The starting design was a 116-residue nanobody modelled against a PIN-family toxin from a toxin-antitoxin system of Nitrospirota.

Target sequence: MKVVIDCNIFISAGLNRGTCRDLIYELIEHHTVYFSPEIIEEYTVVINRPKFQKVPAFNLILQDLGTVAIIVKPVQLSFKLADPNDETYLATALTAKANVIITGNKKHFPLDEYEGVKILSPREFLDLL

Starting nanobody: EVQLVESGGGQVETGGSLRLSCQASGSTLSNYLMAWFRQRPGKEREFVATINSAFGIITYGSSVKGRFTISRDNAKSTVYLQMNSLKPEDTAVYYCYAGYYRFESWGQGTQVTVSS

Modelled complex:
């Protein structure tokens, strides 16, 4: 599938061996992952937090994502969401014609689908496989 | 498997400079996450700097930002840490780190001692 990954999934993957880490490596190995410059910047801010710099896991996961990631320049949305960062994810996914945005915060997206792009939790995405 | 050997450690006065080198063998560095960590006396190992090849991201620990510079020379399979304006608090064993696709490798470490 063609996917965009919410930064919260990356944070969870860096903190613990678990569902989010397994999901990210499933995506790296078998799917297509899209980023925009704005999403890369959000991930960069996260890995610069002192709390997350004690172990190499965050940087290693980001490096591994970057080996397969496709970078797109998103077209601006004609509407607004409550969180501008969520707008960036949606704009990236629509520009890339992605199948899914994977997020732990589905409530931030008023609709379950936008022009063919589904909003799924990590569990919901894994259940489709 | 990549093997890492650090060099360039030693003793320097406060305000001085050192350049650490990390020579990699057994693999090409172009796709590796390269980093420096350090362990100060009686402290846990801590992050110093990273250079991420995939997105071109360079990050520094807050205590070294503006004084230390990480760089790489892929043709020489070498990563550098330029350390300027050194302080006694920078005294530590400095470790090179390489990561790729879940694989991790650490160097043996090189001692840096900053005298008052």
């Amino acid at each position: 599938m063609k996917v965009v990954i919410d930064c919260n999934i990356f944070i969870s993957a860096g903190l613990n061996r678990g569902t989010c880490r397994d999901l990210i490596y499933e995506l790296i190995e078998h799917h297509t992952v899209y980023f925009s410059p704005e999403i890369i910047e959000e991930y960069t801010v996260v890995i610069n937090r002192p709390k997350f710099q004690k172990v190499p896991a965050f940087n290693l996961i980001l490096q591994d994502l970057g080996t397969v990631a496709i970078i797109v320049k998103p077209v601006q949305l004609s509407f607004k969401l409550a969180d501008p960062n969520d707008e960036t994810y949606l704009a990236t996914a629509l520009t890339a014609k992605a199948n899914v945005i994977i997020t732990g915060n589905k409530k931030h997206f008023p609709l379950d689908e936008y022009e063919g792009v589904k909003i799924l939790s990590p569990r919901e995405f894994l259940d489709l496989l | 498997e990549v093997q890492l050997v650090e060099s360039g450690g030693g003793q320097v006065e406060t305000g001085g400079s050192l350049r650490l080198s990390c020579q990699a063998s057994g693999s090409t560095l172009s796709n590796y996450l390269m980093a420096w960590f350090r362990q100060r006396p009686g402290k846990e190992r801590e992050f110093v700097a990273t250079i991420n090849s995939a997105f071109g991201i360079i990050t520094y620990g807050s205590s070294v930002k503006g004084r230390f510079t990480i760089s790489r020379d892929n043709a020489k399979s070498t990563v550098y840490l330029q350390m300027n304006s050194l302080k006694p608090e920078d005294t530590a064993v400095y470790y090179c780190y390489a990561g790729y696709y879940r694989f991790e490798s650490w160097g043996q470490g090189t001692q840096v001692t900053v005298s008052s």

The nanobody lay across a largely helical face of the toxin. Its CDR1 and CDR2 loops converged on target Gln63, and Phe55 of CDR2 nestled among target Phe35, Ile40, Leu62, Gly66, Ala69 and Ile71. CDR3 reached target Tyr25, Glu29 and Asp64, while framework residues met target Gln53 and Pro56. Numbering runs sequentially along each chain and follows no antibody scheme.

Every structure and every statement about binding here came from computation, not measurement. Each round tested one substitution in the parent sequence, the best design up to that point.

## Round 1: Ile57Val

Binder Ile57, in CDR2, rested against target Thr44. With Ile57Val in place, the binder was predicted to underperform the parent sequence. No reliable arrangement of the complex emerged. Valine is one carbon shorter, and that extra reach may have mattered.

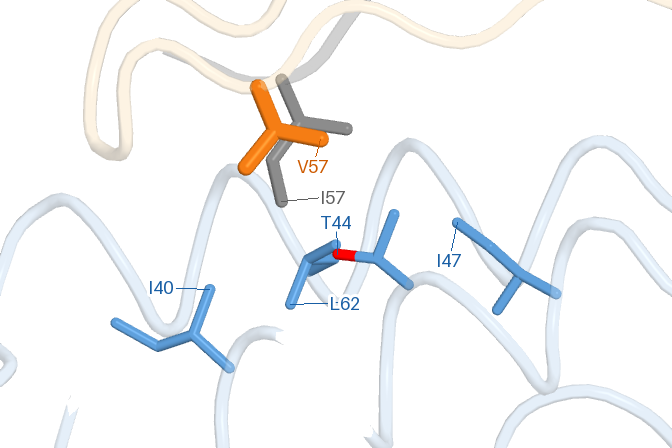
Ile57Val near target Ile40, Thr44, Ile47 and Leu62, with the old side chain gray, the new one orange and target residues blue. Each close-up shows one of several predicted models, with close polar atoms joined by dashes; the text goes by what most predictions agree on, which may be fewer bonds.

## Round 2: Glu104Phe

Glu104 of the binder's CDR3 lay against target Leu60. The Glu104Phe variant was predicted to be far less able to bind, and its placement was uncertain. Although phenylalanine can pair well with leucine, the ring may have been too bulky here, or the charge may have been useful.

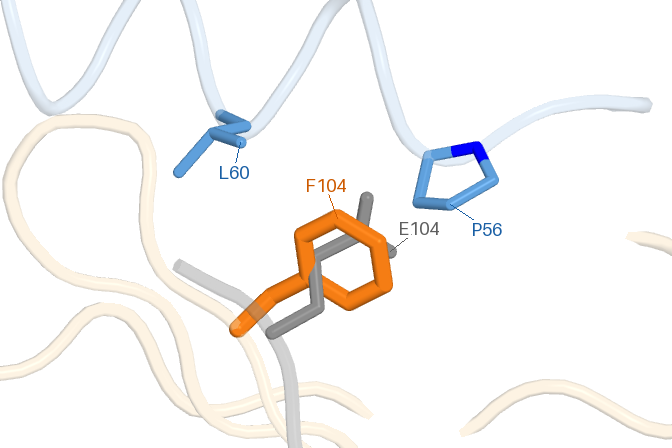
Glu104Phe beside target Pro56 and Leu60.

## Round 3: Asn31Trp

In CDR1, binder Asn31 formed a backbone hydrogen bond to target Gln63. Asn31Trp was expected to weaken the complex, and it gave no dependable model. Tryptophan has the same backbone groups, so its large ring may have disturbed the loop's approach.

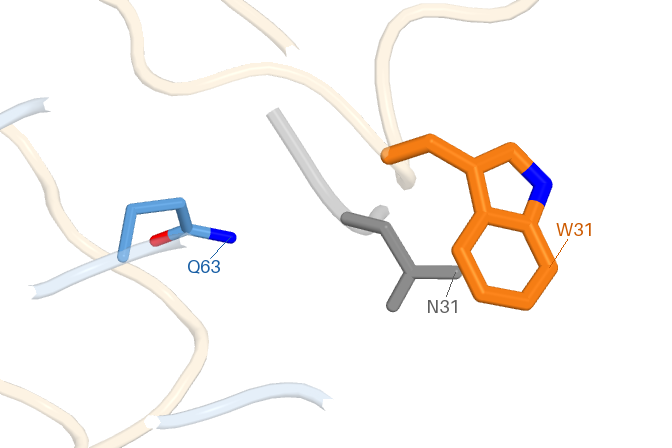
Asn31Trp with target Gln63.

## Round 4: Ala54Gly

Binder Ala54, in CDR2, touched target Gln63 and Gly66 and bonded to Gln63 through its backbone. Next to the parent sequence, the Ala54Gly variant bound about equally well in the prediction.

Glycine only grazed target Gln63, Gly66 and Thr67, and binder Arg102 lost its backbone hydrogen bond to target Asp64. New contacts, from binder Phe55 to target Leu65 and binder Tyr101 to target Tyr25, possibly compensated. The substitution was not kept.

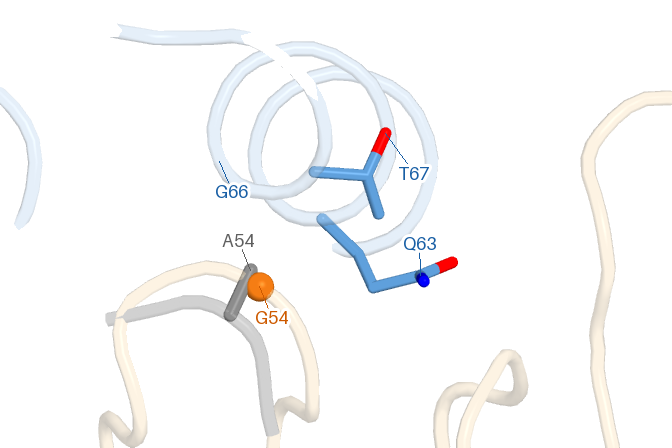
Ala54Gly among target Gln63, Gly66 and Thr67.

## Round 5: Thr59Lys

Thr59 of the binder's CDR2 contacted target Ile47 and Asn48. Given Thr59Lys, the variant was expected to fall far short of the parent sequence. It could not be placed with confidence. A long, charged side chain was probably a poor replacement for compact threonine beside an isoleucine.

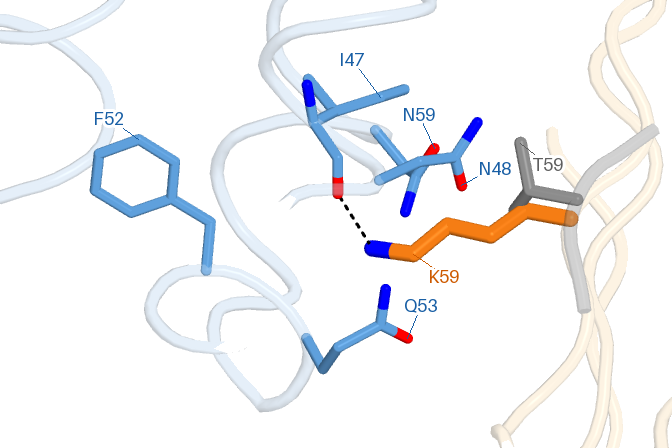
Thr59Lys near target Ile47, Asn48, Phe52, Gln53 and Asn59.

## Round 6: Thr50Met

Binder Thr50, also in CDR2, met target Asn59. With Thr50Met in place, the modelled binder appeared roughly to match the parent sequence. Methionine touched the same residue, suggesting room for a longer side chain but little to gain from it. Threonine was retained.

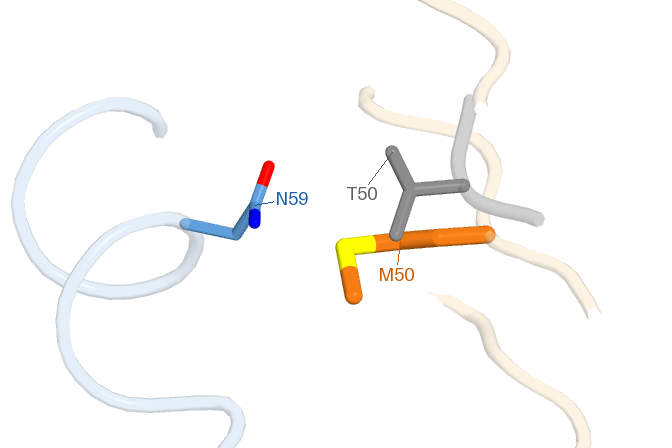
Thr50Met beside target Asn59.

## Round 7: Asn31Phe

This round returned to binder Asn31 and its backbone bond to target Gln63. The Asn31Phe variant was predicted to be less able to bind, and no trustworthy complex resulted. Together with tryptophan, this suggested that aromatic bulk suited the position less well than a small polar group.

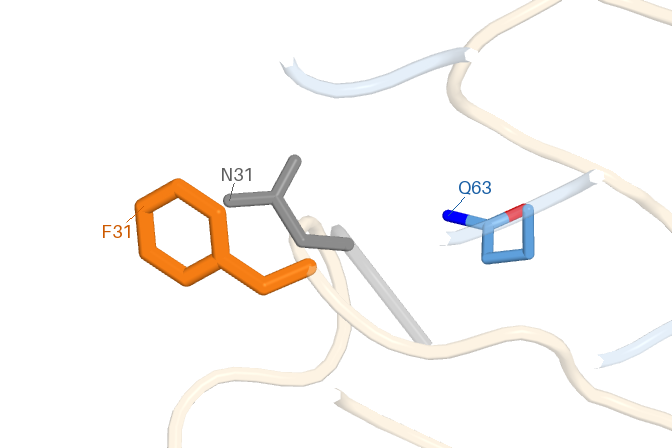
Asn31Phe with target Gln63.

## Round 8: Leu33Met

Binder Leu33, in CDR1, sat against target Asn59, Leu60 and Gln63. Leu33Met was expected to leave the strength of the complex essentially unchanged. Methionine kept all these partners, plausibly because its flexible, nonpolar chain could fill a similar space. The parent sequence kept leucine.

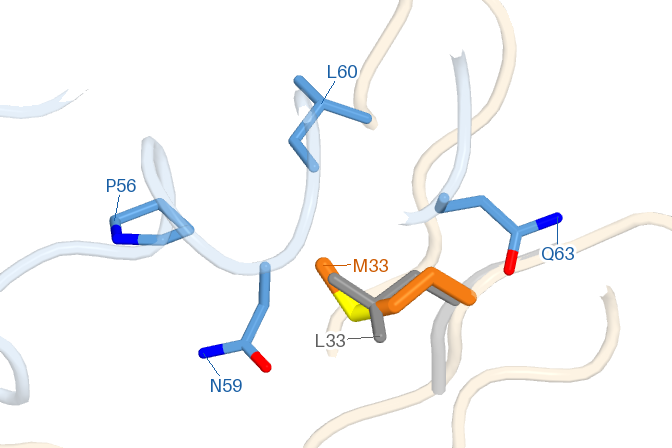
Leu33Met facing target Pro56, Asn59, Leu60 and Gln63.

## Round 9: Tyr101Gly

Tyr101 of the binder's CDR3 leaned on target Glu29 and made a backbone hydrogen bond to target Asp64. Next to the parent sequence, the Tyr101Gly variant was computed to bind far worse, with its position left unresolved. Removing the ring probably both sacrificed packing and loosened the backbone that supplied the bond.

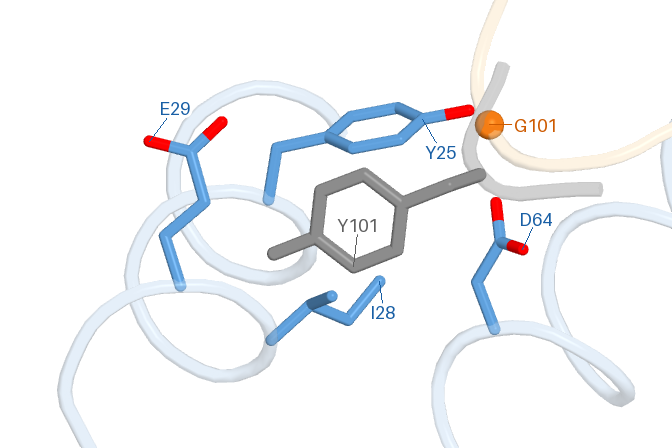
Tyr101Gly near target Tyr25, Ile28, Glu29 and Asp64.

## Round 10: Leu33Ile

Binder Leu33, which touched target Asn59, Leu60 and Gln63, was exchanged for its isomer. Given Leu33Ile, the variant was expected to fall well below the parent sequence, a large loss. No credible binding geometry was found. Isoleucine branches at the beta carbon, unlike leucine and methionine, so shape seemed to matter more than greasiness.

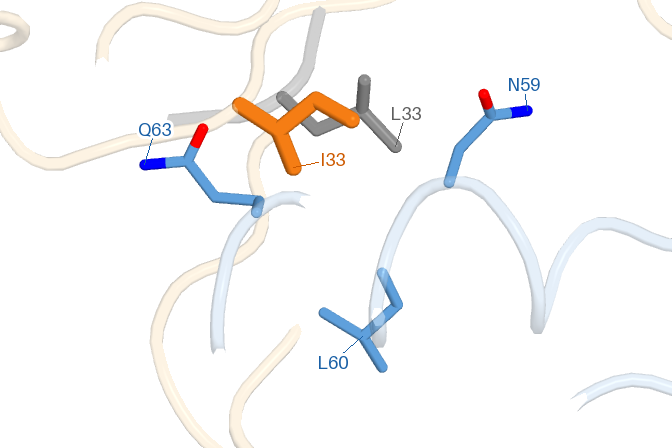
Leu33Ile facing target Asn59, Leu60 and Gln63.

## Round 11: Gly99Ala

Binder Gly99, in CDR3, only brushed target Leu60. With Gly99Ala in place, the binder was predicted to underperform the parent sequence by a wide margin, and the modelled complex was unreliable. Even a methyl group may have crowded the site, or the loop may have needed a backbone conformation that favors glycine.

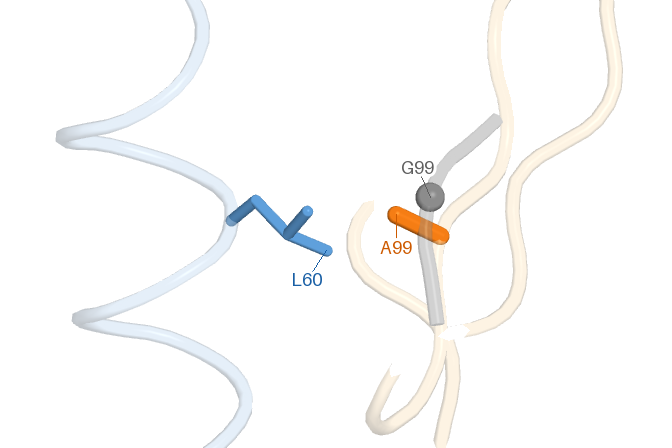
Gly99Ala beside target Leu60.

## Round 12: Gly99Met

The same binder glycine, at the edge of target Leu60, was next replaced by methionine. The Gly99Met variant was predicted to be much less able to bind, and it too lacked a convincing placement. Similar outcomes for short and long side chains pointed to a need for glycine itself.

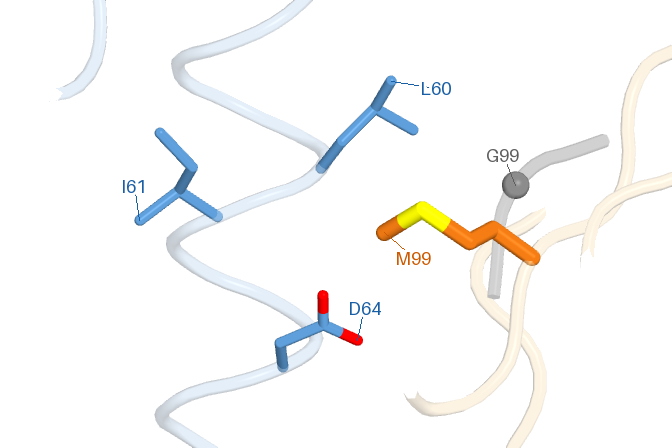
Gly99Met near target Leu60, Ile61 and Asp64.

## Round 13: Asn52Leu

Binder Asn52, in CDR2, lay against target Gln63 without hydrogen bonding to it. Asn52Leu was expected to strengthen the complex, and the variant became the parent sequence.

Leucine kept that contact and added target Leu62, while binder Tyr101 gained target Tyr25. Trading an amide for a similarly sized hydrocarbon probably extended the nonpolar packing around Leu62.

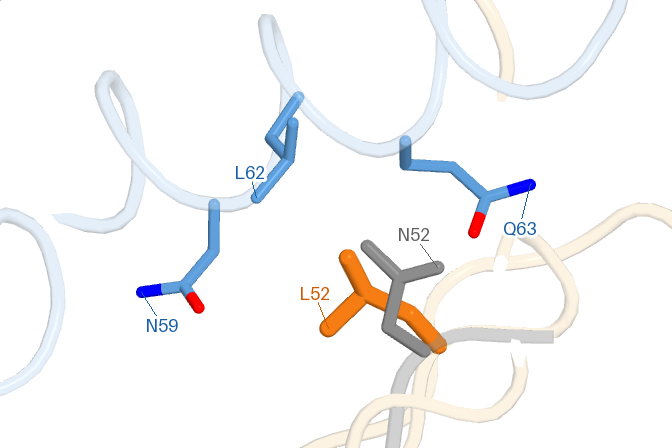
Asn52Leu among target Asn59, Leu62 and Gln63.

## Round 14: Arg102Tyr

Arg102 of the binder's CDR3 rested on target Tyr25. Next to the parent sequence, the Arg102Tyr variant was predicted to bind far better, and it was carried forward.

Tyrosine retained the same partner, and binder Asn31 gained a contact with target Thr67. Ring-against-ring packing may have suited Tyr25, though the contacts alone did not explain so large a gain.

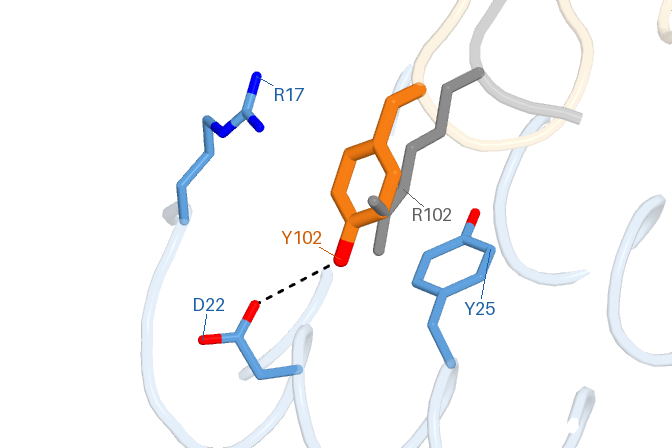
Arg102Tyr near target Arg17, Asp22 and Tyr25.

## Round 15: Leu33Val

In the updated parent sequence, binder Leu33 still met target Asn59, Leu60 and Gln63. Given Leu33Val, the variant was expected to fall far short in binding and was set aside.

Valine preserved these contacts, and binder Ile57 gained target Leu62. However, binder Asn31 lost both its bond to target Gln63 and its contact with Thr67, and binder Phe37 parted from target Pro56. As with isoleucine, beta branching was a likely cause, here apparently shifting the wider interface.

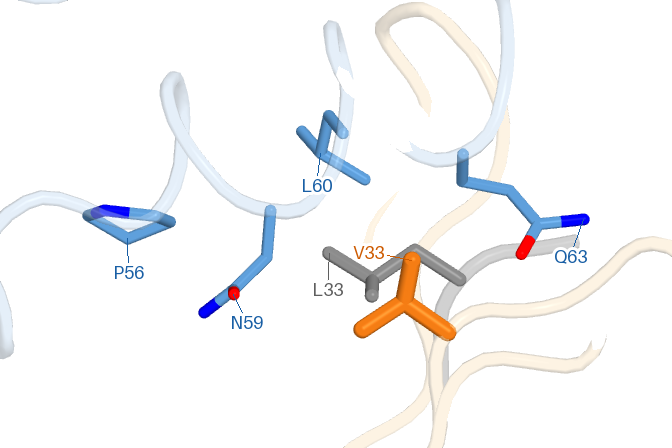
Leu33Val facing target Pro56, Asn59, Leu60 and Gln63.

## Round 16: Ser53Thr

Binder Ser53, in CDR2, hydrogen bonded to target Gln63 through both backbone and side chain. With Ser53Thr in place, the binder was predicted to outbind the parent sequence, and the substitution was kept. The bonding pattern was unchanged and so did not explain the gain. Threonine's methyl group may have steadied the hydroxyl.

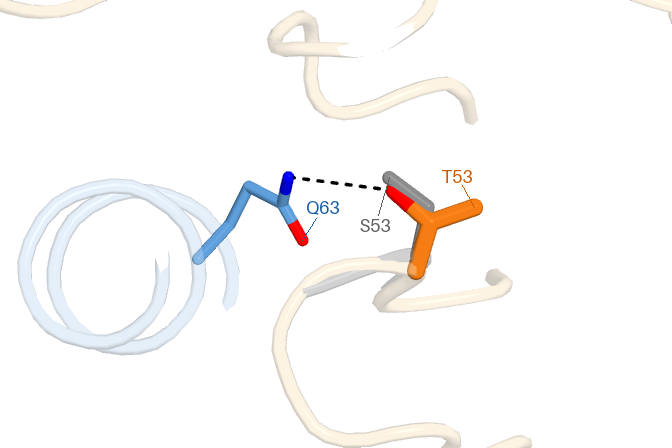
Ser53Thr with target Gln63.

## The final design

The best design carried Asn52Leu/Ser53Thr/Arg102Tyr and was predicted to bind far better than the starting nanobody.

Final sequence: EVQLVESGGGQVETGGSLRLSCQASGSTLSNYLMAWFRQRPGKEREFVATILTAFGIITYGSSVKGRFTISRDNAKSTVYLQMNSLKPEDTAVYYCYAGYYYFESWGQGTQVTVSS

In its confidently modelled interface, binder Leu52 touched target Ile47, Asn59, Leu62 and Gln63. Binder Tyr101 spanned target Tyr25, Ile28, Glu29 and Asp64, while Tyr102 lay on Tyr25 and hydrogen bonded to target Asp22.

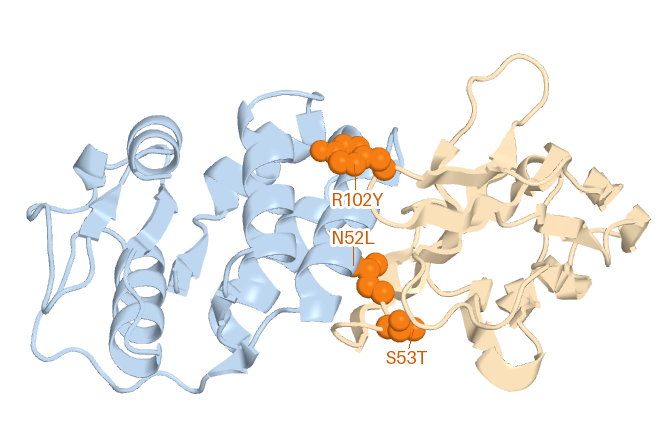
The whole final complex, with the target pale blue, the binder pale orange and the side chains that differ from the start as orange spheres.

Around target Gln63, the predictions favored hydrogen bonds from the backbone of binder residues 31, 53 and 54 and from a hydroxyl at 53, preferably threonine. On the neighboring nonpolar surface they favored leucine at binder position 52, isoleucine at 57, and leucine or methionine at 33. Binder Phe55 occupied a hydrophobic patch, though it was never varied. Near target Tyr25, they favored tyrosines at binder positions 101 and 102.

Binder positions 50 and 54 tolerated methionine and glycine, respectively, without predicted benefit. The predictions argued against beta branching at 33, aromatic rings at 31, phenylalanine at 104, lysine at 59, shortening 57 or 101, and replacing the glycine at 99.